Mutating an antibody Fv against a putative pterin-4-alpha-carbinolamine dehydratase

The target was a putative pterin-4-alpha-carbinolamine dehydratase from Nocardioidaceae: MGETLSDQQVHDAGLSGWALRDDALHLHCATGDFATGLALVNEVGAAAEDANHHPDIDLRYGEVTIRLSSHDVGGVSERDVALARRISELAAGAGVKTTAG

The starting Fv, with its heavy (H:) and light (L:) chains each numbered sequentially, was: VH: QVQLPESGPRLVKPSETLSLTCSVSGESISIDLARWTWIRQHPGKGLEWIGNIFFDGDTNYSPSLKTRLTISIDTSKNQFYLRLNSATAADTAVYYCARRRWTYDEESEFWKLSAVWGQGTTVTVSS VL: DIVMTQSPLSLPVTPGEPASISCRSSQSLVTPLGIKRIDWYLQKPGQSPQLLIYLASNRASGVPDRFSGSGSGTYFTLKISRVEAEDVGVYYCMQSSPTLYTFGQGTKVEIK

Predicted complex (target, then binder):
Amino acid sequence: MGETLSDQQVHDAGLSGWALRDDALHLHCATGDFATGLALVNEVGAAAEDANHHPDIDLRYGEVTIRLSSHDVGGVSERDVALARRISELAAGAGVKTTAG
Amino acid sequence: QVQLPESGPRLVKPSETLSLTCSVSGESISIDLARWTWIRQHPGKGLEWIGNIFFDGDTNYSPSLKTRLTISIDTSKNQFYLRLNSATAADTAVYYCARRRWTYDEESEFWKLSAVWGQGTTVTVSS
Amino acid sequence: DIVMTQSPLSLPVTPGEPASISCRSSQSLVTPLGIKRIDWYLQKPGQSPQLLIYLASNRASGVPDRFSGSGSGTYFTLKISRVEAEDVGVYYCMQSSPTLYTFGQGTKVEIK
């Protein structure tokens, strides 16, 4: 368990493509079709299970939105940053364009 | 242009710690989606992945070396390091540092992978 | 641990002819997104390795189009459509799972 990271600590983590707002990290994935989105959700889910830390995920026809926060500390923790980096790598490897959501 | 020279003692006595430095020039080590990597090659043999570090300090280690291995990073010096404890003759090899990085190309709207390797440094473990 | 097995280990070639190297993994390298986590490297004599192909079939920057990669599941192939003298060296496949990379043993390509 960590403590909530300050806004400066989150910004210093250098998570390209993630936006910090409402005490959470947000990522938008332009998946283009439902099958790609579902497959991305499955890979993100596997990474979350491995980390024992879970995002909120919104799967739509051509996009996936991912939200990471640590409810036990009421904000963004090191667990969120670590999983966000893994998710960014998954999206890059899959050729999925990401923007701050 | 990015360069990754390796440095450190070329001769290590058995049971001592093998320590190497990779000095990164031409780019910041504090970039996301880059894996700062150590790889070695035993005499007359193939490539063996040792491990990697990300700029935030997170690491992955080869299971066969994990109990003796530490990889660390100093972003202020633009360097990352290899320490391998309890060296034996089996650790004699050419050691490479490398960077594997994803970059989004805005023009093509496509992710591209690149890899840059250092020139390698030979470390001999011998009495 | 994923074991990567290359075949052949030694490949004498005649310039101008095609060459093919295979790599077999002990488990599938294909992710749910269909991404094939295998790269190919070439180490020319006296040089550091260089990336040729990433994610099974993508040529790295500057790599000639005579090099191509293919495969799925546990079996992958690197092909050189017409071997040139500068293509000699040792070729390695590497699986690139997020937490562990593993090289094959290498295939030495030399002019016969």
């Amino acid at each position: 368990m960590g403590e909530t990271l300050s806004d400066q600590q989150v910004h210093d983590a250098g998570l390209s493509g993630w936006a910090l707002r409402d005490d959470a990290l947000h990522l938008h994935c332009a998946t283009g079709d439902f099958a790609t989105g579902l497959a991305l959700v499955n890979e993100v889910g596997a990474a979350a299970e491995d980390a024992n830390h879970h995002p909120d995920i919104d799967l739509r026809y051509g996009e996936v939105t991912i939200r990471l926060s640590s409810h036990d500390v009421g904000g963004v923790s090191e667990r969120d940053v670590a999983l966000a980096r893994r998710i960014s790598e998954l999206a890059a490897g899959a050729g999925v364009k990401t923007t701050a959501g | 242009q990015v360069q990754l020279p390796e440095s450190g003692p070329r001769l290590v006595k058995p049971s001592e710690t093998l320590s190497l430095t990779c000095s990164v020039s031409g780019e910041s080590i504090s970039i996301d989606l880059a894996r700062w990597t150590w790889i070695r090659q035993h005499p007359g043999k193939g490539l063996e992945w040792i491990g990697n570090i990300f700029f935030d300090g997170d690491t992955n280690y080869s299971p066969s070396l994990k109990t003796r291995l530490t990889i660390s990073i100093d972003t202020s010096k633009n360097q990352f390091y290899l320490r391998l404890n309890s060296a034996t003759a089996a650790d004699t090899a050419v050691y490479y540092c490398a960077r594997r990085r994803w970059t989004y190309d805005e023009e093509s709207e496509f992710w591209k992978l690149s890899a840059v390797w250092g020139q390698g440094t030979t470390v001999t473990v011998s009495s | 641990d994923i074991v990567m097995t290359q075949s052949p280990l030694s490949l004498p070639v005649t310039p101008g002819e095609p060459a093919s190297i295979s790599c077999r993994s002990s488990q599938s390298l294909v992710t749910p997104l269909g991404i094939k986590r295998i790269d190919w490297y070439l180490q020319k004599p006296g040089q550091s390795p260089q990336l040729l192909i990433y994610l099974a079939s993508n040529r790295a920057s500057g790599v000639p189009d005579r090099f191509s990669g293919s495969g799925s599941g546990t079996y992958f192939t690197l092909k050189i459509s017409r071997v040139e003298a500068e293509d000699v060296g040792v070729y390695y496949c590497m699986q690139s799972s997020p937490t562990l990379y593993t090289f094959g043993q290498g295939t030495k390509v030399e002019i016969k």

Every structure, gain and loss described here was a computational estimate, not a measurement.

In round 1, the form carrying H:p.Asp58Asn, H:p.Tyr104Leu and L:p.Ile35Arg was predicted to perform far worse than the reference, initially the starting design. H:Asp58 had formed a salt bridge with target Arg85, H:Tyr104 had rested against target Lys97, and L:Ile35 had covered target Gly93 and Ala94. The variant could not be placed reliably, and no single mutation could be blamed.

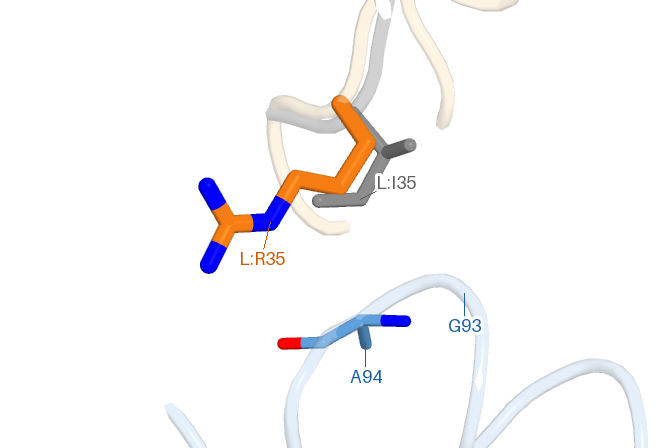
L:p.Ile35Arg is overlaid on the reference pose beside target Gly93 and Ala94, with the old side chain gray, the new one orange and target residues blue. Only one of the repeated predictions is pictured each time, with dashes for its possible hydrogen bonds; the text goes by what most predictions agree on, which may be fewer bonds.

Round 2 combined H:p.Asp32Lys, L:p.Pro32Ser and L:p.Arg37His, which greatly destabilized the modelled complex. H:Asp32 had hydrogen-bonded to target Ser16, while L:Pro32 had touched target Glu43 and L:Arg37 had paired with its charge. Losing either polar interaction might explain why no dependable binding geometry emerged.

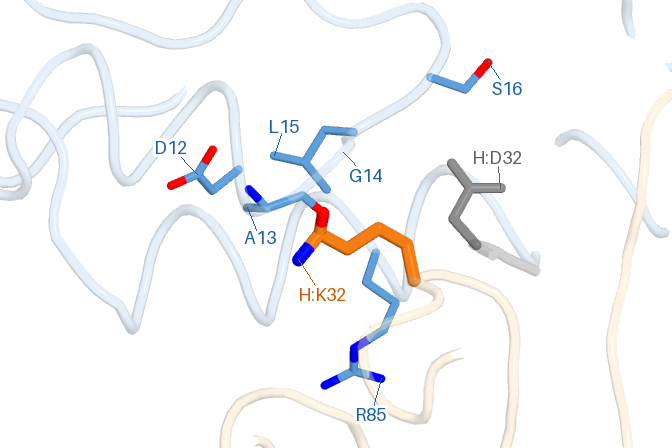
H:p.Asp32Lys is shown with target residues Asp12 to Ser16 and Arg85.

In round 3, predicted binding under H:p.Leu33Asn was severely impaired. H:Leu33, in CDR-H1, had packed against Ser88 and Glu89 on a target helix. The new contacts were uncertain, but asparagine's similar size suggested that the nonpolar character of leucine mattered.

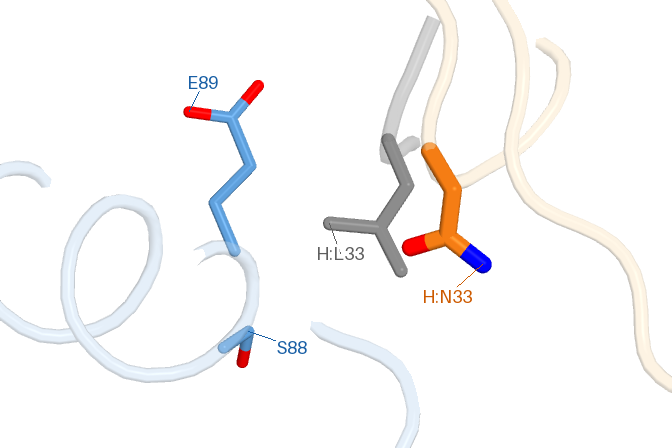
H:p.Leu33Asn is overlaid on the reference pose beside target Ser88 and Glu89.

The round 4 binder carried H:p.Phe54Pro and fell far short of the reference in computed binding. The CDR-H2 ring had lain against target Arg85. Proline, which gave no trustworthy placement, probably removed that broad surface and may also have distorted the loop.

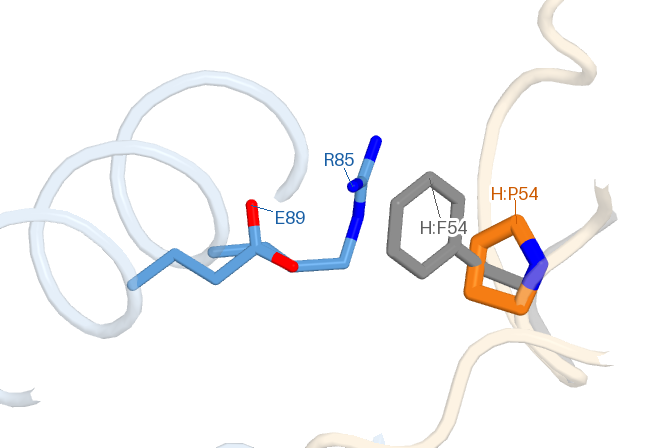
H:p.Phe54Pro is overlaid on the reference pose beside target Arg85 and Glu89.

In round 5, the H:p.Glu109Leu form was predicted to perform far worse than the reference. H:Glu109, in CDR-H3, had made no persistent contact with the target, and the variant's position was unresolved, so the contacts did not explain the loss.

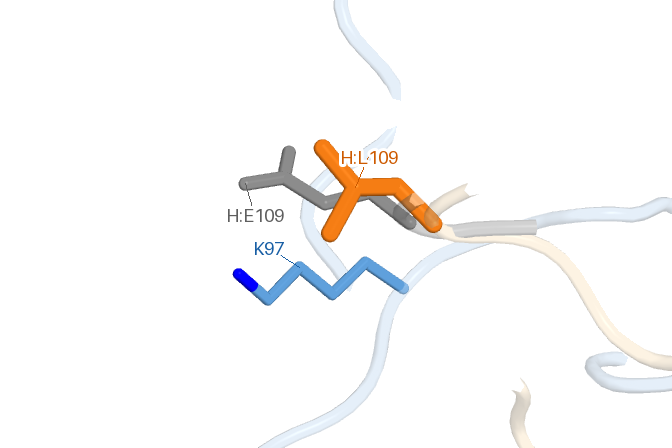
H:p.Glu109Leu is shown with target Lys97.

Round 6 introduced H:p.Asp32Thr, H:p.Asp58Tyr and H:p.Tyr104Asp, which strongly destabilized the predicted complex. They replaced the partners of target Ser16, Arg85 and Lys97, respectively, and left no credible arrangement. Any attraction between the new aspartate and the lysine was apparently too little to compensate.

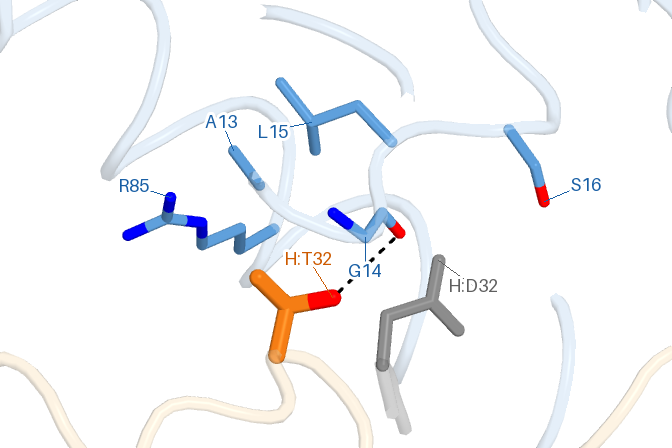
H:p.Asp32Thr is shown with target residues Ala13 to Ser16 and Arg85.

In round 7, modelled binding under H:p.Tyr104Ala was greatly impaired. The mutation removed the CDR-H3 ring that had lain along target Lys97, and the Fv no longer settled clearly on the target. A methyl group was probably too small to cover the lysine's long side chain.

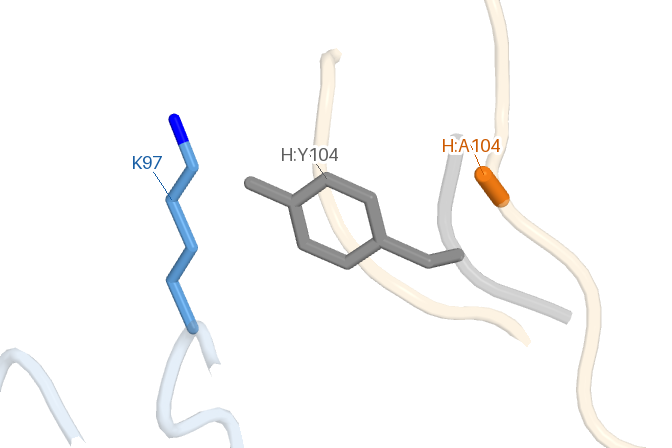
H:p.Tyr104Ala is overlaid on the reference pose beside target Lys97.

The round 8 binder, carrying H:p.Tyr104Lys, underperformed the reference by a wide margin in predicted binding. Its contacts could not be assigned. Lysine offered length but no flat face, and its positive charge may have repelled target Lys97.

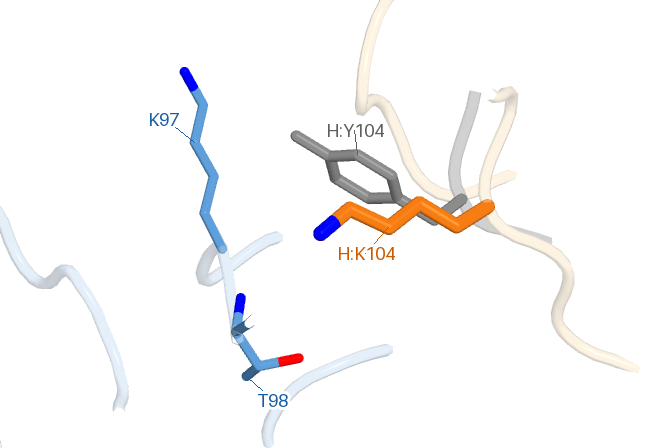
H:p.Tyr104Lys is shown with target Lys97 and Thr98.

In round 9, the L:p.Ile35Thr form was predicted to perform better than the reference, and replaced it. Isoleucine at this CDR-L1 position had packed against target Gly93 and Ala94, whereas threonine only grazed them. Lighter contact did not itself explain the gain, although a smaller, polar side chain may have suited the exposed backbone at the end of this helix.

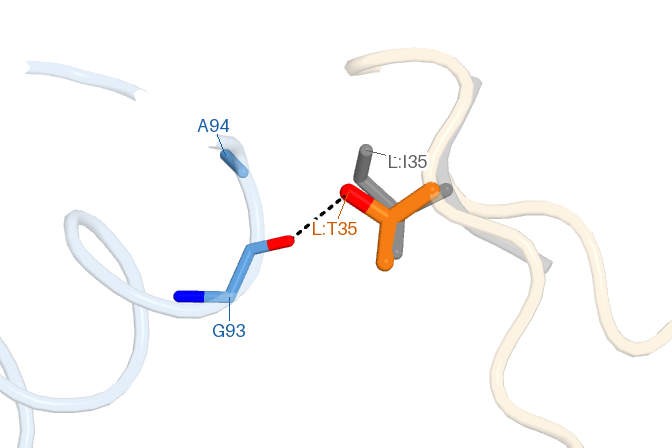
L:p.Ile35Thr is shown with target Gly93 and Ala94.

Round 10 brought together H:p.Leu33Lys, H:p.Phe55Ser and L:p.Leu55Tyr, which greatly destabilized the computed complex. In the reference, H:Leu33 had met target Ser88 and Glu89, H:Phe55 had met target Ala13, Gly14 and Arg85, and L:Leu55 had met target Gly93. With these nonpolar side chains changed together and no reliable structure, their effects could not be separated.

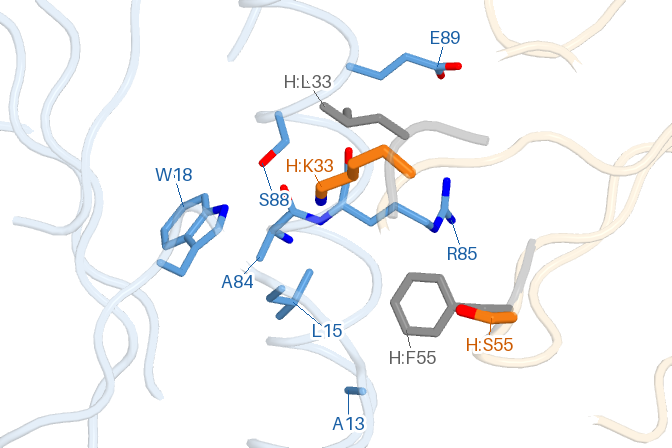
H:p.Leu33Lys and H:p.Phe55Ser are overlaid on the reference pose among target residues including Ala13, Arg85, Ser88 and Glu89.

In round 11, predicted binding under H:p.Tyr104Leu alone was impaired. Leucine did not maintain the tyrosine's contact with target Lys97, and H:Trp111 lost its packing against target Gly95. A new salt bridge from H:Glu109 to target Lys97 did not make up the difference, suggesting that the ring also helped to seat the surrounding loop.

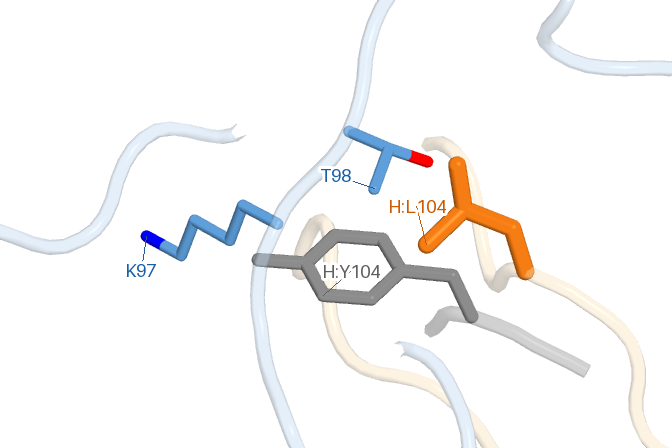
H:p.Tyr104Leu is shown with target Lys97 and Thr98.

Round 12 tested L:p.Thr35Glu, which destabilized the modelled complex. Glutamate pressed more closely against target Gly93 and Ala94 and hydrogen-bonded to the latter's backbone. However, target Glu43 lost its hydrogen bond with L:Thr31 and its salt bridge with L:Arg37. The added negative charge may have disturbed that network, costing more than the local contacts gained.

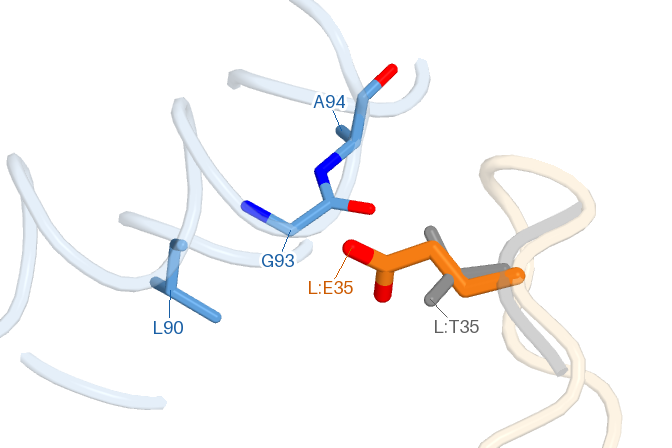
L:p.Thr35Glu is shown with target Leu90, Gly93 and Ala94.

In round 13, the form with H:p.Arg35Lys, H:p.Trp102Tyr and L:p.Thr35Ser was predicted to perform far worse than the reference. H:Arg35 had formed a salt bridge with target Glu89, H:Trp102 had covered target Ala92 and Gly93, and L:Thr35 had brushed the same helix end. Each mutation was conservative, yet together they left the binding mode undefined, hinting that exact shape mattered at one or more of these sites.

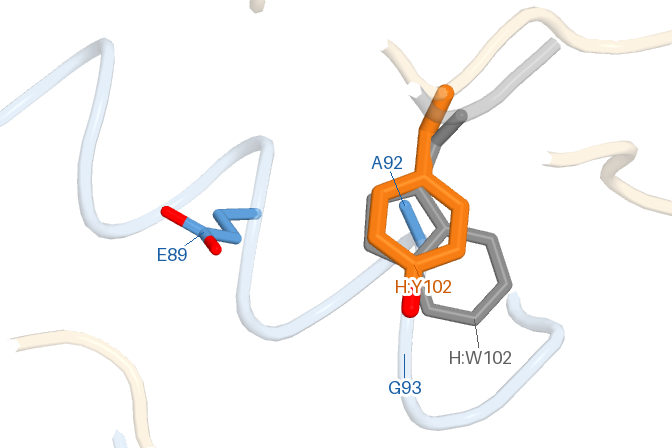
H:p.Trp102Tyr is shown with target Glu89, Ala92 and Gly93.

Round 14 combined H:p.Asp58Asn, H:p.Arg101Tyr and H:p.Tyr104Leu, which severely destabilized the predicted complex. No firm placement emerged. The leucine had already been unfavorable alone, and removing a charge paired with target Arg85 plausibly added to the damage. H:Arg101 had lacked a lasting target contact, but an indirect role remained possible.

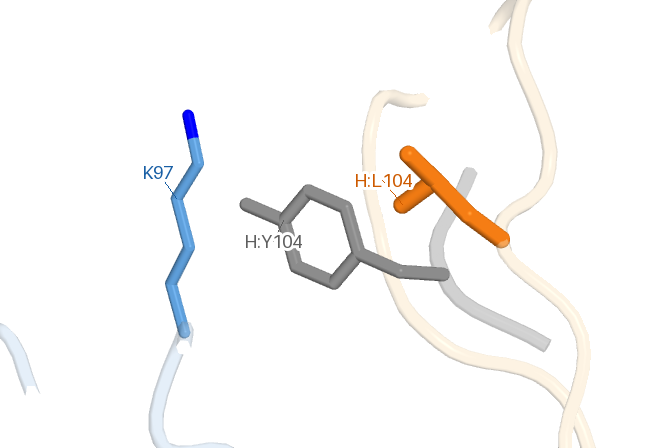
H:p.Tyr104Leu is overlaid on the reference pose beside target Lys97.

In round 15, computed binding under H:p.Phe55Ser alone was improved, and this variant became the reference. Serine exchanged the ring's packing against target Ala13, Gly14 and Arg85 for a hydrogen bond to the Ala13 backbone. H:Ser30 gained a hydrogen bond to the backbone of target Asp12, H:Phe54 reached target Glu89, and H:Asp56 met target Val81. Removing bulk probably let both heavy-chain loops settle closer, a benefit hidden by the accompanying mutations in round 10.

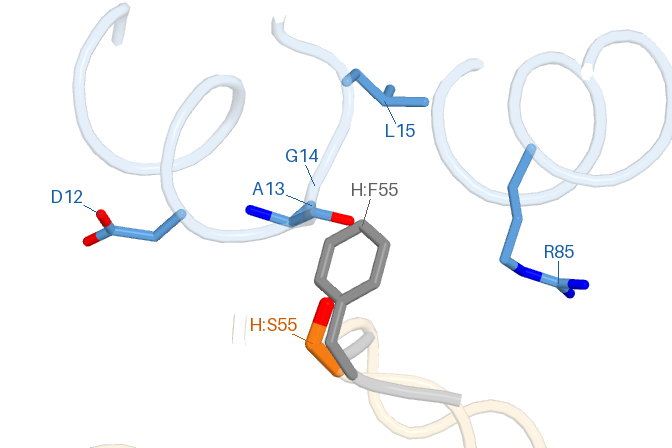
H:p.Phe55Ser is shown with target residues Asp12 to Leu15 and Arg85.

The round 16 binder carried H:p.Ile31Ser, H:p.Trp111Ile and L:p.Thr35Phe, and fell far below the reference in predicted binding. H:Ile31 had only skimmed target Gly14, but H:Trp111 had covered target Ala92 and Gly95 and hydrogen-bonded to the Val96 backbone. L:Thr35 had by now formed a hydrogen bond to the backbone of target Gly93. The new geometry was uncertain, but neither isoleucine nor phenylalanine could supply such side-chain bonds, a possible cause of the loss.

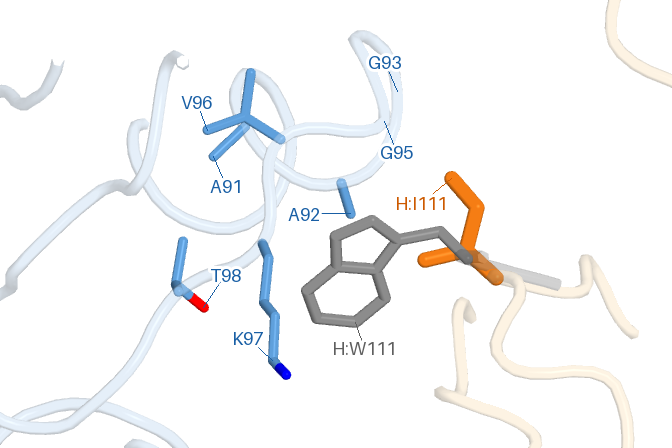
H:p.Trp111Ile is shown with target residues Ala91 to Gly93 and Gly95 to Thr98.

In round 17, the H:p.Phe54Met form was predicted to perform far worse than the reference. Phenylalanine had packed against target Arg85 and Glu89, whereas methionine made only glancing contact with target Arg86 and Glu89. Hydrogen bonds from H:Ser30, H:Asp32 and H:Ser55 to target Asp12, Ser16 and Ala13, respectively, also disappeared. The rigid ring seemed to brace this whole side of the interface.

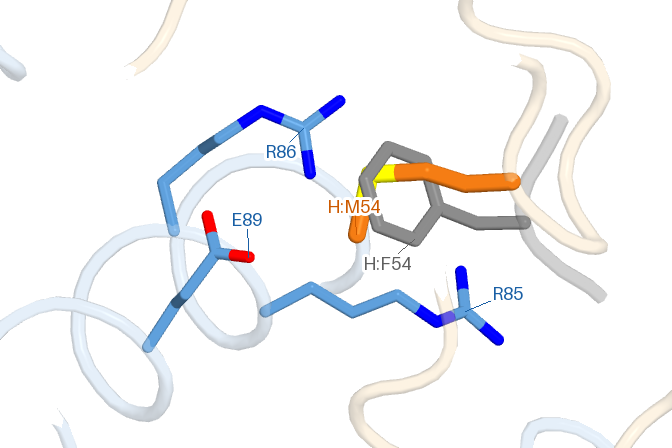
H:p.Phe54Met is shown with target Arg85, Arg86 and Glu89.

Round 18 introduced H:p.Ser30Thr, H:p.Asp58Glu and H:p.Phe110Glu, which stabilized the modelled complex and were kept. H:Thr30 still touched target Asp12 but lacked the serine's hydrogen bond, and H:Glu58 preserved the salt bridge with target Arg85. Neither H:Phe110 nor H:Glu110 contacted the target consistently, and H:Leu33 lost touch with target Glu89. These contacts did not explain the gain, and no mutation could be credited alone.

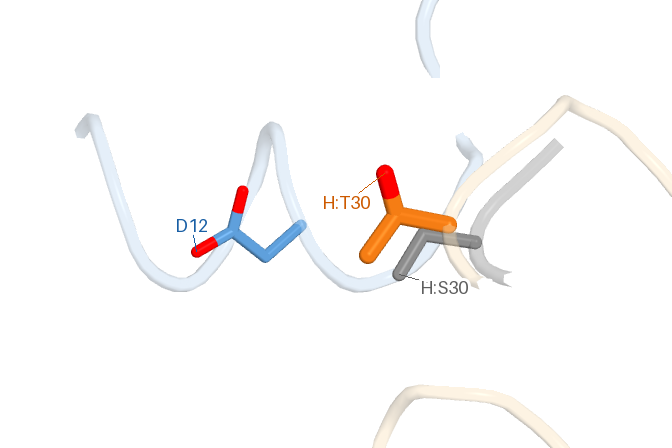
H:p.Ser30Thr is shown with target Asp12.

The best design thus carried L:p.Ile35Thr, H:p.Phe55Ser, H:p.Ser30Thr, H:p.Asp58Glu and H:p.Phe110Glu. It had a confidently modelled interface and was predicted to bind far better than the starting Fv.

Its sequence was: VH: QVQLPESGPRLVKPSETLSLTCSVSGESITIDLARWTWIRQHPGKGLEWIGNIFSDGETNYSPSLKTRLTISIDTSKNQFYLRLNSATAADTAVYYCARRRWTYDEESEEWKLSAVWGQGTTVTVSS VL: DIVMTQSPLSLPVTPGEPASISCRSSQSLVTPLGTKRIDWYLQKPGQSPQLLIYLASNRASGVPDRFSGSGSGTYFTLKISRVEAEDVGVYYCMQSSPTLYTFGQGTKVEIK

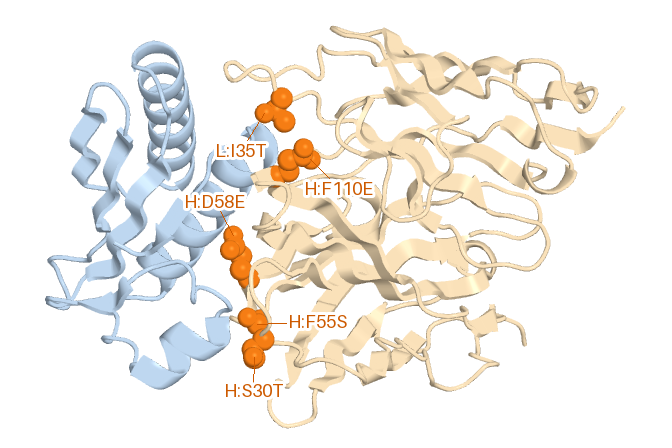
The whole final complex is shown with the target pale blue, the binder pale orange and the side chains that differ from the start as orange spheres.

Overall, the predictions favored aromatic rings at H:Phe54 and H:Tyr104, against target Arg85 and Lys97, and nonpolar H:Leu33 against target Ser88. They preferred small hydroxyl-bearing residues where the binder met target backbone, with H:Ser55 at Asp12 and Ala13 and L:Thr35 at Gly93. The best model also paired acidic H:Asp56 and H:Glu58 with target Arg85, H:Glu106 with target Lys97, and basic H:Arg35 with target Glu89. It kept H:Asp32 on target Ser16, H:Trp102 and H:Trp111 around target Ala92, and L:Thr31, L:Pro32 and L:Leu33 around target Glu43, although these contacts and charge pairs were never tested singly.

The predictions disfavored non-aromatic replacements for H:Phe54 or H:Tyr104, a polar residue in place of H:Leu33, an acid in place of L:Thr35, and leucine in place of H:Glu109, despite that residue's lack of a lasting contact. A new hydrogen bond accompanied better predicted binding when neighboring contacts grew with it, and worse when they were sacrificed.